Substitutions in an antibody Fv designed against UPF0235 protein IH630_05350

The target was the archaeal UPF0235 protein IH630_05350, possibly a single domain of it.

Target sequence: MPRARDGYTQPTTGGCLIWIDASPGASKTETTGVNQWRKALQIKIAAQPKEGEANEELVRFISEALSIPRKGIEIVSGHRSSSKVIMVPMTEERVLRIFGE

Starting Fv, numbered sequentially along each chain: VH: EVQLQESGPSLVKPSQTLSLTCSVTGDSVTSSWWSWIRKFPGNKLEYMGYIGYDGSTYYHPSLKSRISITRDTSKNQYYLQLNSVTTEDTATYYCASGTGSVWGAGTTVTVSS VL: DIVLTQSPATLSVTPGDSVSLSCRASQSISILVHWYQQKSHESPRLLIKYLMFLNSGIPSRFSGSGSGTDFTLSINSVETEDFGMYFCQQQYQDPQTFGGGTKLEIK

Predicted structure:
């Protein structure tokens, strides 16, 4: 599988898949590193763990960080889970530049 | 709810230009990737190309000399132009979201003299 | 171009049977395979995205599996509304390509 060395992304023809380990209930939304065991980008979410609220905040955060429209971001899997897969219309190179390897 | 609708001619003569419009509702044409896909008689699907949220395009190499995909953000539409058509371009043409989650109803185009 | 070869071309089954449809890629495409259903006079309908993720509104009797070059769409207990064409698609590299399809028909 072609991935960045730290392994939380997969490029596609239309963008990039990102594996995320999300932790709702934080005071501030921020990345906290790469989970090497789960091969996922760790993100604390400043929203309640209620379905919809945490997902909306995650999408807002990614949209702002990558400078892409919110509606261009798809939660592919994990709508009700801390383990999520999203698709963004952005190159893997730029995703890794912004969120780290 | 995102909806896509194709419009354009159902009959085009050989050597002419096929022009199709996809109207997008429920989403902005600038928020995602948008595709043109066609289905030939015999159930063969061909991915013709796409236009990205930033206006960049990709075209299938076999079509590159005669295809154009464009958009009009004020009308929330994107377009297919296929020049110099032949009877081999007879197909049902679909617009679709780049992820394939939403498709138009399709429009059948016959290329015939 | 990445060639997707679907087999069998036609699969005749009785409602209630469980079936598997094969898609083989000419090179590794990671998890970047999607599955569509297309019934007569309808647009394609996305069933499974990125190997195994069920699209919204799709019944759980559909599932995807496989790896690298060999992919399977499984239908557990086929229902009468499931008859039609099934296509795999890759989005690993341009040009994006589709398989030739499998026709699922009533025996």
């Amino acid at each position: 599988m072609p991935r960045a060395r730290d392994g939380y992304t997969q490029p596609t023809t239309g963008g990039c898949l990102i594996w995320i380990d999300a932790s709702p209930g934080a005071s501030k939304t921020e990345t906290t590193g790469v989970n090497q065991w789960r091969k996922a980008l760790q993100i604390k979410i400043a929203a309640q763990p209620k379905e919809g609220e945490a997902n909306e905040e995650l999408v807002r955060f990614i949209s702002e960080a990558l400078s892409i429209p919110r509606k261009g971001i798809e939660i592919v899997s994990g709508h009700r889970s801390s383990s999520k897969v999203i698709m963004v219309p952005m190159t893997e190179e730029r995703v890794l530049r912004i969120f780290g390897e | 709810e995102v909806q896509l609708q194709e419009s354009g001619p159902s009959l085009v003569k050989p050597s002419q230009t096929l022009s199709l419009t996809c109207s997008v509702t429920g989403d902005s044409v600038t928020s995602s990737w948008w595709s043109w896909i066609r289905k030939f008689p015999g159930n063969k699907l061909e991915y013709m190309g796409y236009i990205g949220y930033d206006g960049s395009t990709y075209y299938h190499p076999s079509l590159k000399s005669r295809i154009s995909i464009t958009r009009d953000t004020s009308k929330n539409q994107y377009y297919l132009q296929l020049n110099s058509v032949t009877t081999e371009d007879t197909a049902t043409y679909y617009c679709a979201s780049g992820t394939g989650s939403v498709w138009g109803a399709g429009t059948t185009v016959t290329v015939s003299s | 171009d990445i060639v997707l070869t679907q087999s069998p071309a036609t699969l005749s089954v009785t409602p209630g049977d469980s079936v598997s449809l094969s898609c083989r890629a000419s090179q590794s495409i990671s998890i970047l395979v999607h599955w569509y259903q297309q019934k007569s006079h309808e647009s394609p309908r996305l069933l499974i995205k990125y190997l195994m993720f069920l699209n919204s509104g799709i019944p759980s009797r559909f599932s995807g599996s496989g790896s690298g070059t060999d992919f399977t769409l499984s239908i557990n207990s086929v229902e009468t509304e499931d008859f039609g064409m099934y296509f795999c698609q890759q989005q690993y590299q341009d040009p994006q390509t589709f398989g030739g399809g499998t026709k699922l028909e009533i025996k």

All structures, and all judgments of whether binding rose, fell or held, were computed rather than measured.

According to the calculations, VH Y53E/VL Y92W severely compromised binding relative to the starting design, the first incumbent. VH Tyr53 in CDR-H2 had rested against target Ile68, Pro69 and Pro89, while VL Tyr92 in CDR-L3 only grazed target Gln10 and Thr13. The variant could not be placed reliably on the target. A charged glutamate would suit that nonpolar patch poorly, though the tryptophan may have contributed.

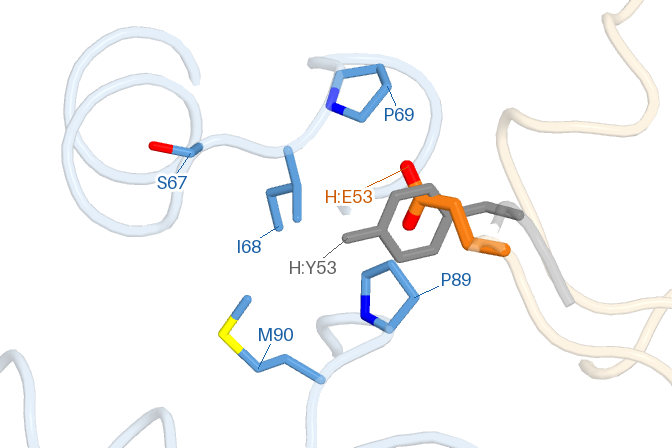
VH Y53E beside target Ile68, Pro69 and Pro89, with the old side chain gray, the new one orange and target residues blue. Here and below, any dashes link polar atoms that lie close in one sampled model; the discussion ignores those that don't recur across predictions.

If VH Y50F/VL L32T was made, the Fv was predicted to bind worse than the incumbent. Removing the hydroxyl of VH Tyr50 in CDR-H2 cost a hydrogen bond to the backbone of target Thr13. In CDR-L1, VL Leu32 had lain against target Gln10 and Thr12, and the shorter threonine reached only Thr12. Either loss could have mattered.

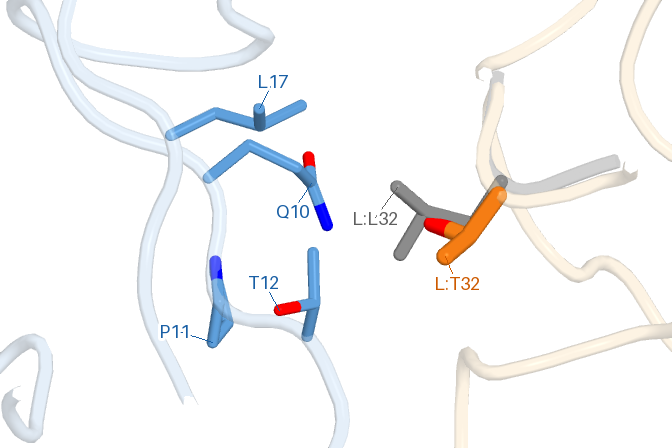
VL L32T with target Gln10, Pro11, Thr12 and Leu17.

With VL S30A/L32P, binding was expected to decrease relative to the incumbent. VL Ala30 touched target Gln10 but lacked serine's hydrogen bond to it, and VL Pro32 kept only target Thr12. Although VH Trp33 gained contact with target Thr13, VH Tyr50 lost its bond there and VH Ser31 left target Lys71 and Gly72. Such distant changes suggested that altering CDR-L1 had shifted the whole Fv.

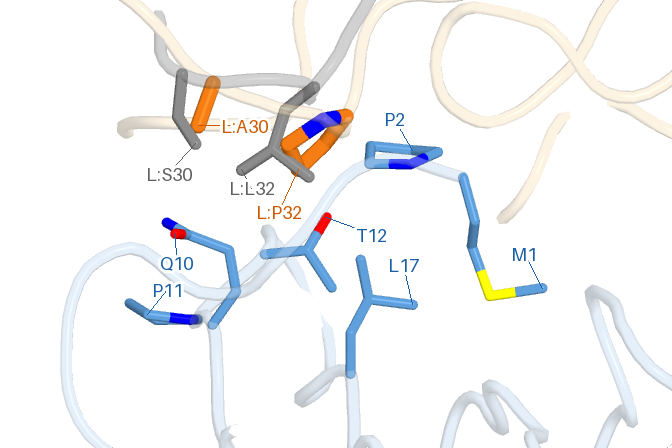
VL S30A/L32P with target Pro2, Gln10, Thr12 and Leu17.

The VH S31D/Y50E variant looked like a far worse binder than the incumbent in the model. VH Asp31 in CDR-H1 kept serine's packing on target Lys71 and its backbone bond to Gly72, and added a salt bridge to Lys71. VH Glu50, however, made no lasting contact where tyrosine had bonded to the backbone of target Thr13. Replacing that ring with an unpartnered charge was the likelier problem.

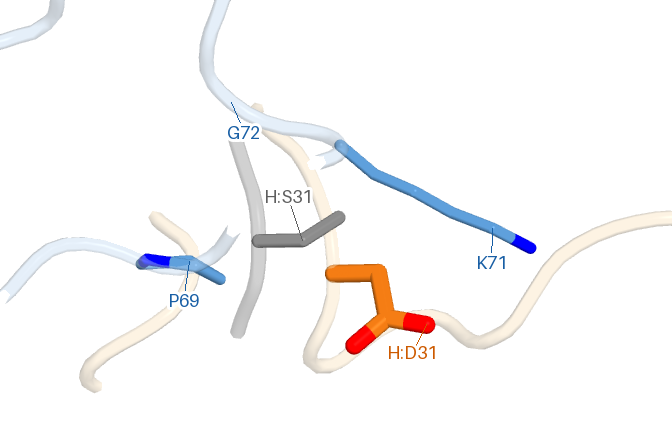
VH S31D with target Pro69, Lys71 and Gly72.

With VH Y53G/VL L32F applied, predicted binding was greatly reduced, and no dependable bound arrangement emerged. Glycine left no side chain to cover target Ile68, Pro69 and Pro89, while phenylalanine brought extra bulk to where VL Leu32 had met target Gln10 and Thr12. The effects could not be separated.

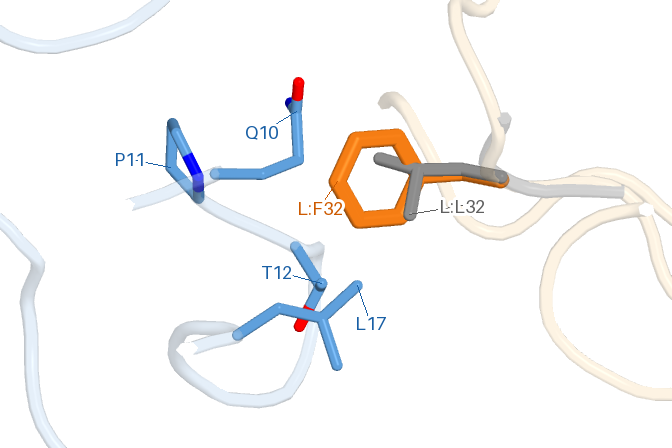
VL L32F, laid onto the earlier design's pose, with target Gln10, Pro11, Thr12 and Leu17.

By the calculations, VH G52Q/VL Y92N boosted binding, and it became the incumbent. VH Gly52 in CDR-H2 had made no stable contact, whereas glutamine reached far enough to hydrogen-bond to the backbone of target Gly14. VL Asn92 was as peripheral as the tyrosine before it, just brushing target Thr13. The new bond was the more plausible cause, although both substitutions were carried forward together.

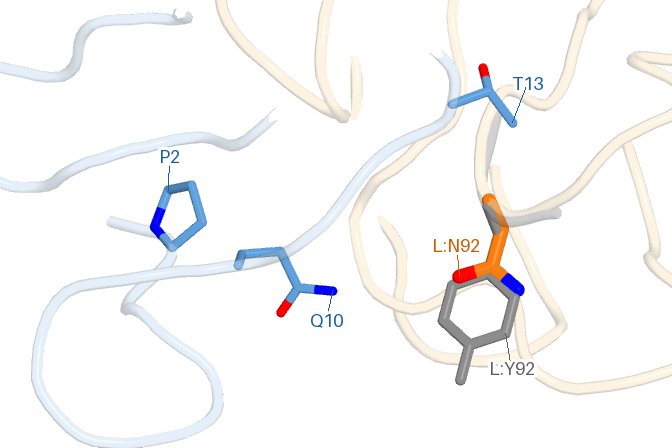
VL Y92N with target Pro2, Gln10 and Thr13.

If VL Y50M was made, the Fv was predicted to bind far worse, and its position on the target became uncertain. VL Tyr50 in CDR-L2 had lain across Leu17 and Val76 on the target's strands. Methionine is also hydrophobic, so this lone substitution suggested a need for tyrosine's broad, rigid ring or possibly its hydroxyl.

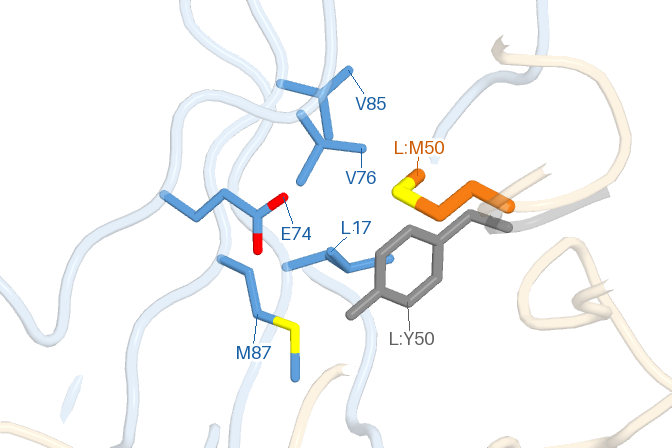
VL Y50M with target Leu17, Glu74, Val76, Val85 and Met87.

For VH S32T/VL S30N, binding was expected to stay about level with the incumbent, which was retained. VH Ser32 in CDR-H1 had skimmed target Lys71 and Gly72, and threonine skimmed only Gly72. VL Ser30 by now hardly reached target Gln10, and asparagine settled against it. Both positions seemed to lie at a forgiving edge of the interface.

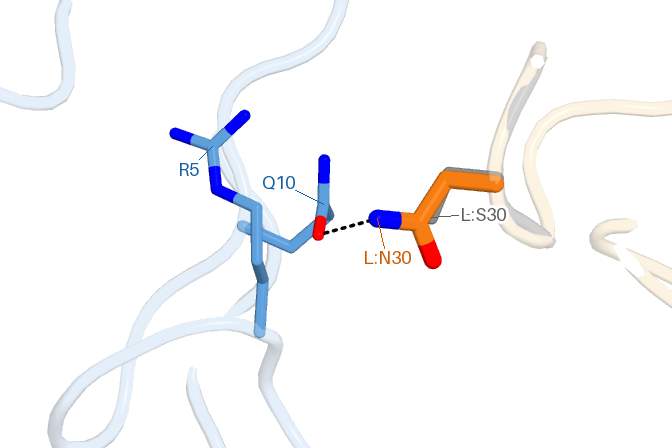
VL S30N with target Arg5 and Gln10.

The modelled VL L32S variant looked like neither a better nor a worse binder, and was not kept. Serine exchanged leucine's packing on target Gln10 and Thr12 for a hydrogen bond to Thr12. The VL Gln91 backbone also bonded to Thr12, while VL Ile31 met target Leu17 and VH Trp33 met target Thr13. Meanwhile VL Asp94 lost its contact with Thr13 and VL Gln96 its bond to it. The gains and losses apparently balanced.

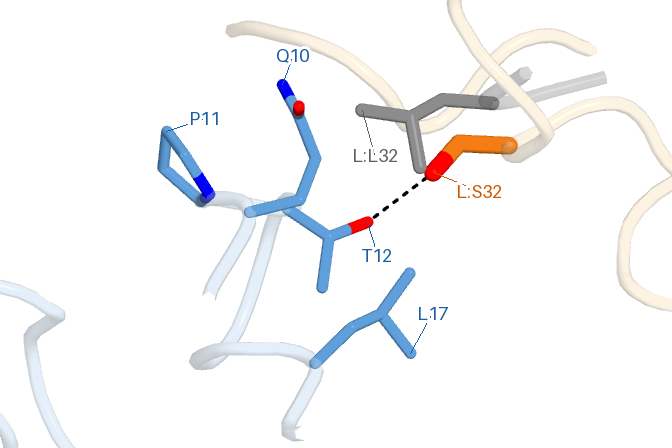
VL L32S with target Gln10, Pro11, Thr12 and Leu17.

With VH S31D/VL L32F applied, computed binding dropped sharply. VH Asp31 kept the backbone bond to target Gly72 and touched Pro69 as well as Lys71, this time without a salt bridge. VL Phe32 extended leucine's footprint to target Pro11 and Leu17, and the VL Gln91 backbone bonded to target Thr12. These added contacts did not explain the drop, and each substitution had already appeared in a poorly rated pair.

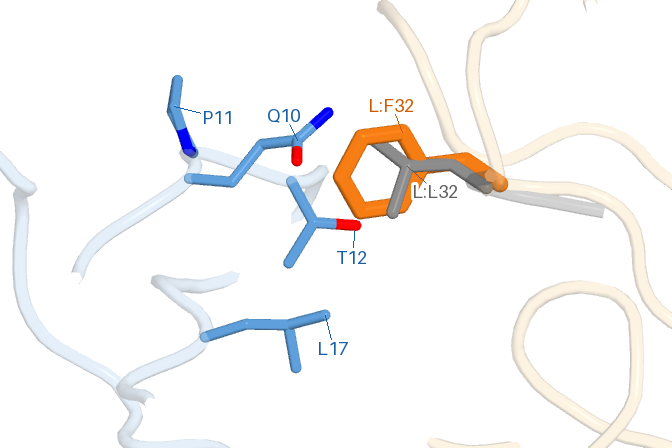
VL L32F with target Gln10, Pro11, Thr12 and Leu17.

The calculations indicated that VH S31G/VL D94F improved binding, making it the new incumbent. VH Gly31 gave up serine's packing on target Lys71 but kept the bond to Gly72, which needs no side chain. VL Phe94 in CDR-L3 touched target Thr13 more lightly than aspartate had. Nearby, VL Tyr50 gained contact with target Thr12, and VL Gln91 added bonds to Thr12 and Thr13. The benefit may have come indirectly, from closer seating on this target loop.

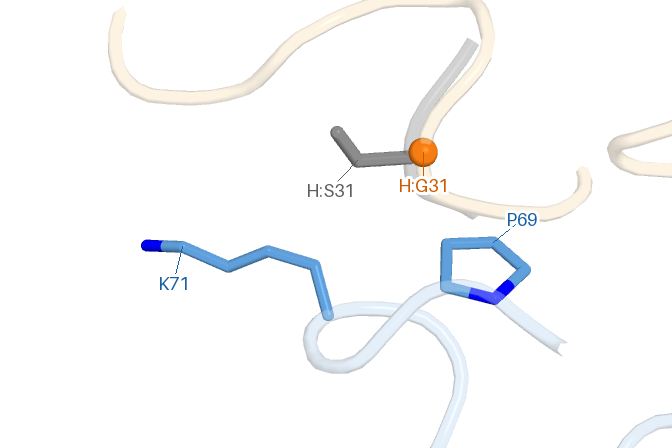
VH S31G with target Pro69 and Lys71.

If VL Q91V was made, the Fv was predicted to bind better, and this variant became the incumbent. Valine in CDR-L3 lost glutamine's side-chain bond to target Thr13 but preserved the bonds from its own backbone to Thr12 and Thr13. VH Trp33 gained contact with Thr13, while VL Ile31, Met52 and Phe53 lost theirs with the target's N-terminal Met1 and Pro2. A compact, branched side chain may have supported the backbone bonding better than a long, flexible one.

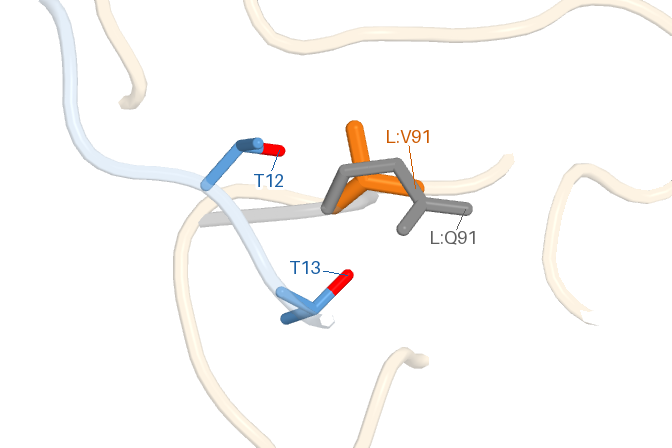
VL Q91V with target Thr12 and Thr13.

With VH Y53F, binding was expected to stay level, so the incumbent stood. Phenylalanine covered target Ile68, Pro69 and Pro89 just as tyrosine had. The hydroxyl therefore seemed dispensable, and the ring, absent from the earlier glutamate and glycine variants, was probably what this patch needed.

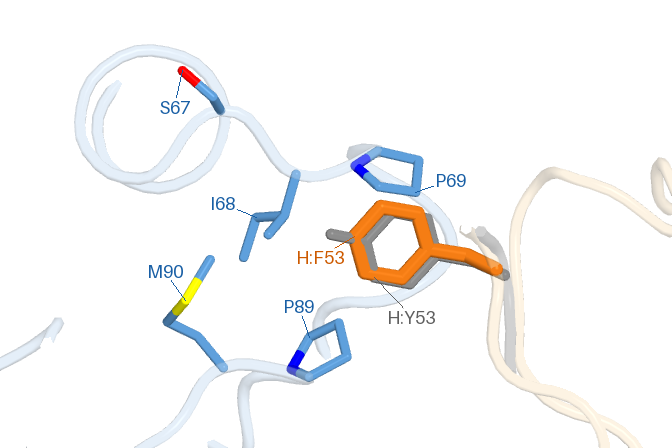
VH Y53F with target Ile68, Pro69, Pro89 and Met90.

The VH G31D/Y53F variant looked about equal to the incumbent in predicted binding and was set aside. VH Phe53 again held the same patch. VH Asp31 added packing on target Pro69 and Lys71 to glycine's backbone bond, and VL Ile31, Met52 and Phe53 touched target Pro2. Aspartate was thus tolerated here, which cast suspicion on its earlier partners, VH Y50E and VL L32F, although the background had since changed.

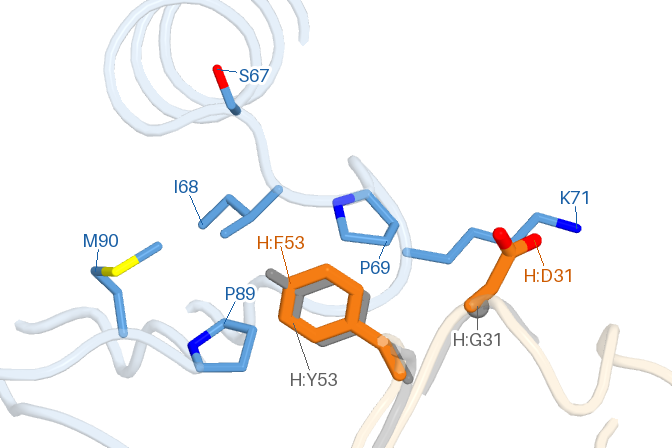
VH G31D/Y53F with target Ile68, Pro69, Lys71 and Pro89.

With VH Q52R/VL L32M applied, predicted binding was reduced. VH Arg52 bonded to the backbone of target Pro89 in place of Gly14, and VH Trp33 lost contact with target Thr13. VL Met32 kept leucine's contacts and added target Leu17, while VL contacts with target Met1 and Pro2 returned. A looser hold on the target's Thr13 and Gly14 was one possible cause, but neither substitution was tested alone.

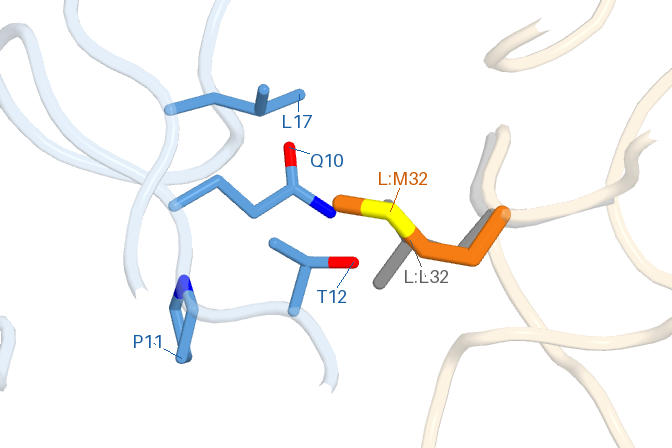
VL L32M with target Gln10, Pro11, Thr12 and Leu17.

By the calculations, VH Y53F/VL N92Y was neutral, leaving the incumbent in place. VH Phe53 reproduced tyrosine's packing. VL Asn92 had grazed target Thr12 and Thr13, and the restored tyrosine grazed only Thr13. Since VH Y53F was neutral alone, VL position 92 seemed to matter little, which pointed to VH Gln52 as the source of the earlier gain.

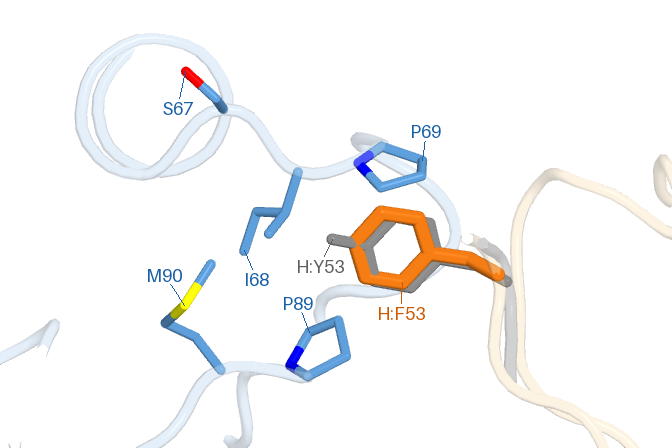
VH Y53F with target Ser67, Ile68, Pro69 and Pro89.

If VL L32I/K49W was made, the Fv was predicted to bind worse. The framework residue VL Lys49 had formed a salt bridge with target Glu74 and leaned on Val76. Tryptophan touched both and bonded to the Val76 backbone, and VH Thr99 bonded to Glu74, but the charge pairing was gone. VL Ile32 kept target Gln10 and lost Thr12, and VL Ile31 left target Trp19. Target Thr13 gained packing from VL Phe94 but lost VH Trp33 and its bond to VL Gln96. Either substitution could have been responsible.

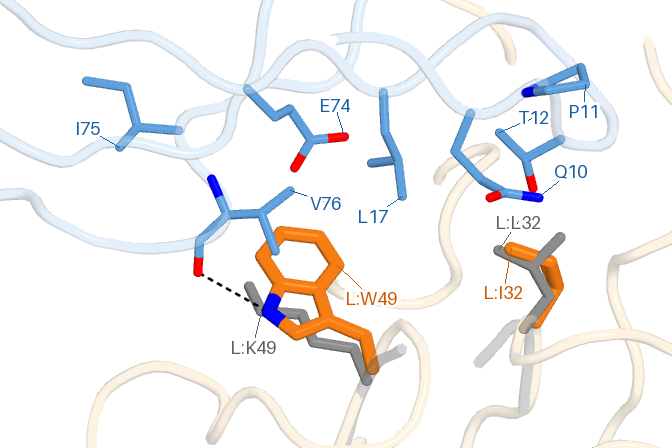
VL L32I/K49W with target Gln10, Thr12, Glu74 and Val76.

For VH D27H/VL L32N, binding was expected to remain level, and the incumbent was kept. VH His27 in CDR-H1 lay against target Lys71 and bonded to its backbone, where aspartate had scarcely reached. VL Asn32 bonded to target Thr12 and the Pro11 backbone, and VL Ile31 took over the contact with target Gln10. The new bonds may only have repaid the cost of stripping water from polar groups.

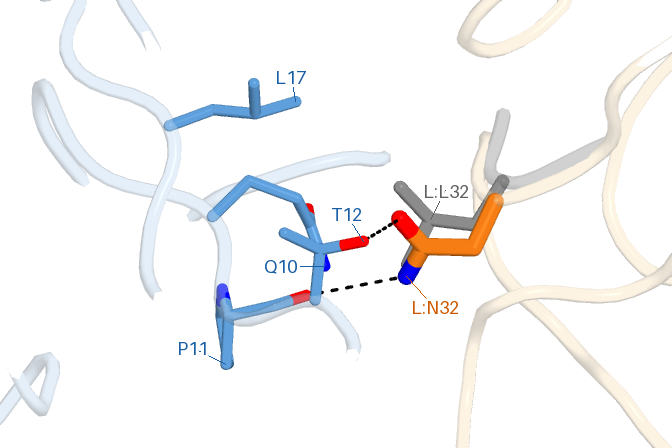
VL L32N with target Gln10, Pro11, Thr12 and Leu17.

The best design overall carried VH S31G/G52Q and VL Q91V/Y92N/D94F. It was predicted to bind far better than the starting Fv, with a confidently modelled interface.

Final Fv: VH: EVQLQESGPSLVKPSQTLSLTCSVTGDSVTGSWWSWIRKFPGNKLEYMGYIQYDGSTYYHPSLKSRISITRDTSKNQYYLQLNSVTTEDTATYYCASGTGSVWGAGTTVTVSS VL: DIVLTQSPATLSVTPGDSVSLSCRASQSISILVHWYQQKSHESPRLLIKYLMFLNSGIPSRFSGSGSGTDFTLSINSVETEDFGMYFCQQVNQFPQTFGGGTKLEIK

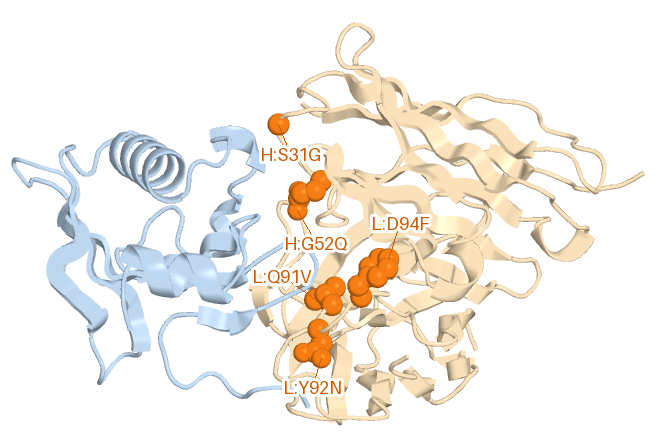
The whole final complex, with the target pale blue, the Fv pale orange and side chains that differ from the start shown as orange spheres.

The predictions favored a close hold on the target loop from Thr12 to Gly14, using the backbone of a compact VL Val91, the amides of VH Gln52 and VL Gln96, and packing from VH Trp33. They also favored aromatic rings on the nonpolar patches: tyrosine at VL 50 over target Leu17 and Val76, and tyrosine or phenylalanine at VH 53 over target Ile68, Pro69 and Pro89. VL Ile31 against target Trp19 and VL Phe53 against target Val76 and Ser77 persisted but were never varied. Glycine sufficed at VH 31 for the backbone bond to target Gly72, and VL 32 accepted leucine, serine or asparagine beside target Thr12.

The clearest thing to avoid was methionine at VL 50. On the weaker evidence of paired substitutions, the predictions also disfavored losing the ring at VH 53, losing the charge of VL Lys49 opposite target Glu74, arginine at VH 52, and phenylalanine, methionine, isoleucine, threonine or proline at VL 32. The same applied to replacing VH Tyr50, even though its bond to target Thr13 was not among the final contacts. Extra contacts alone were no reliable sign of better predicted binding.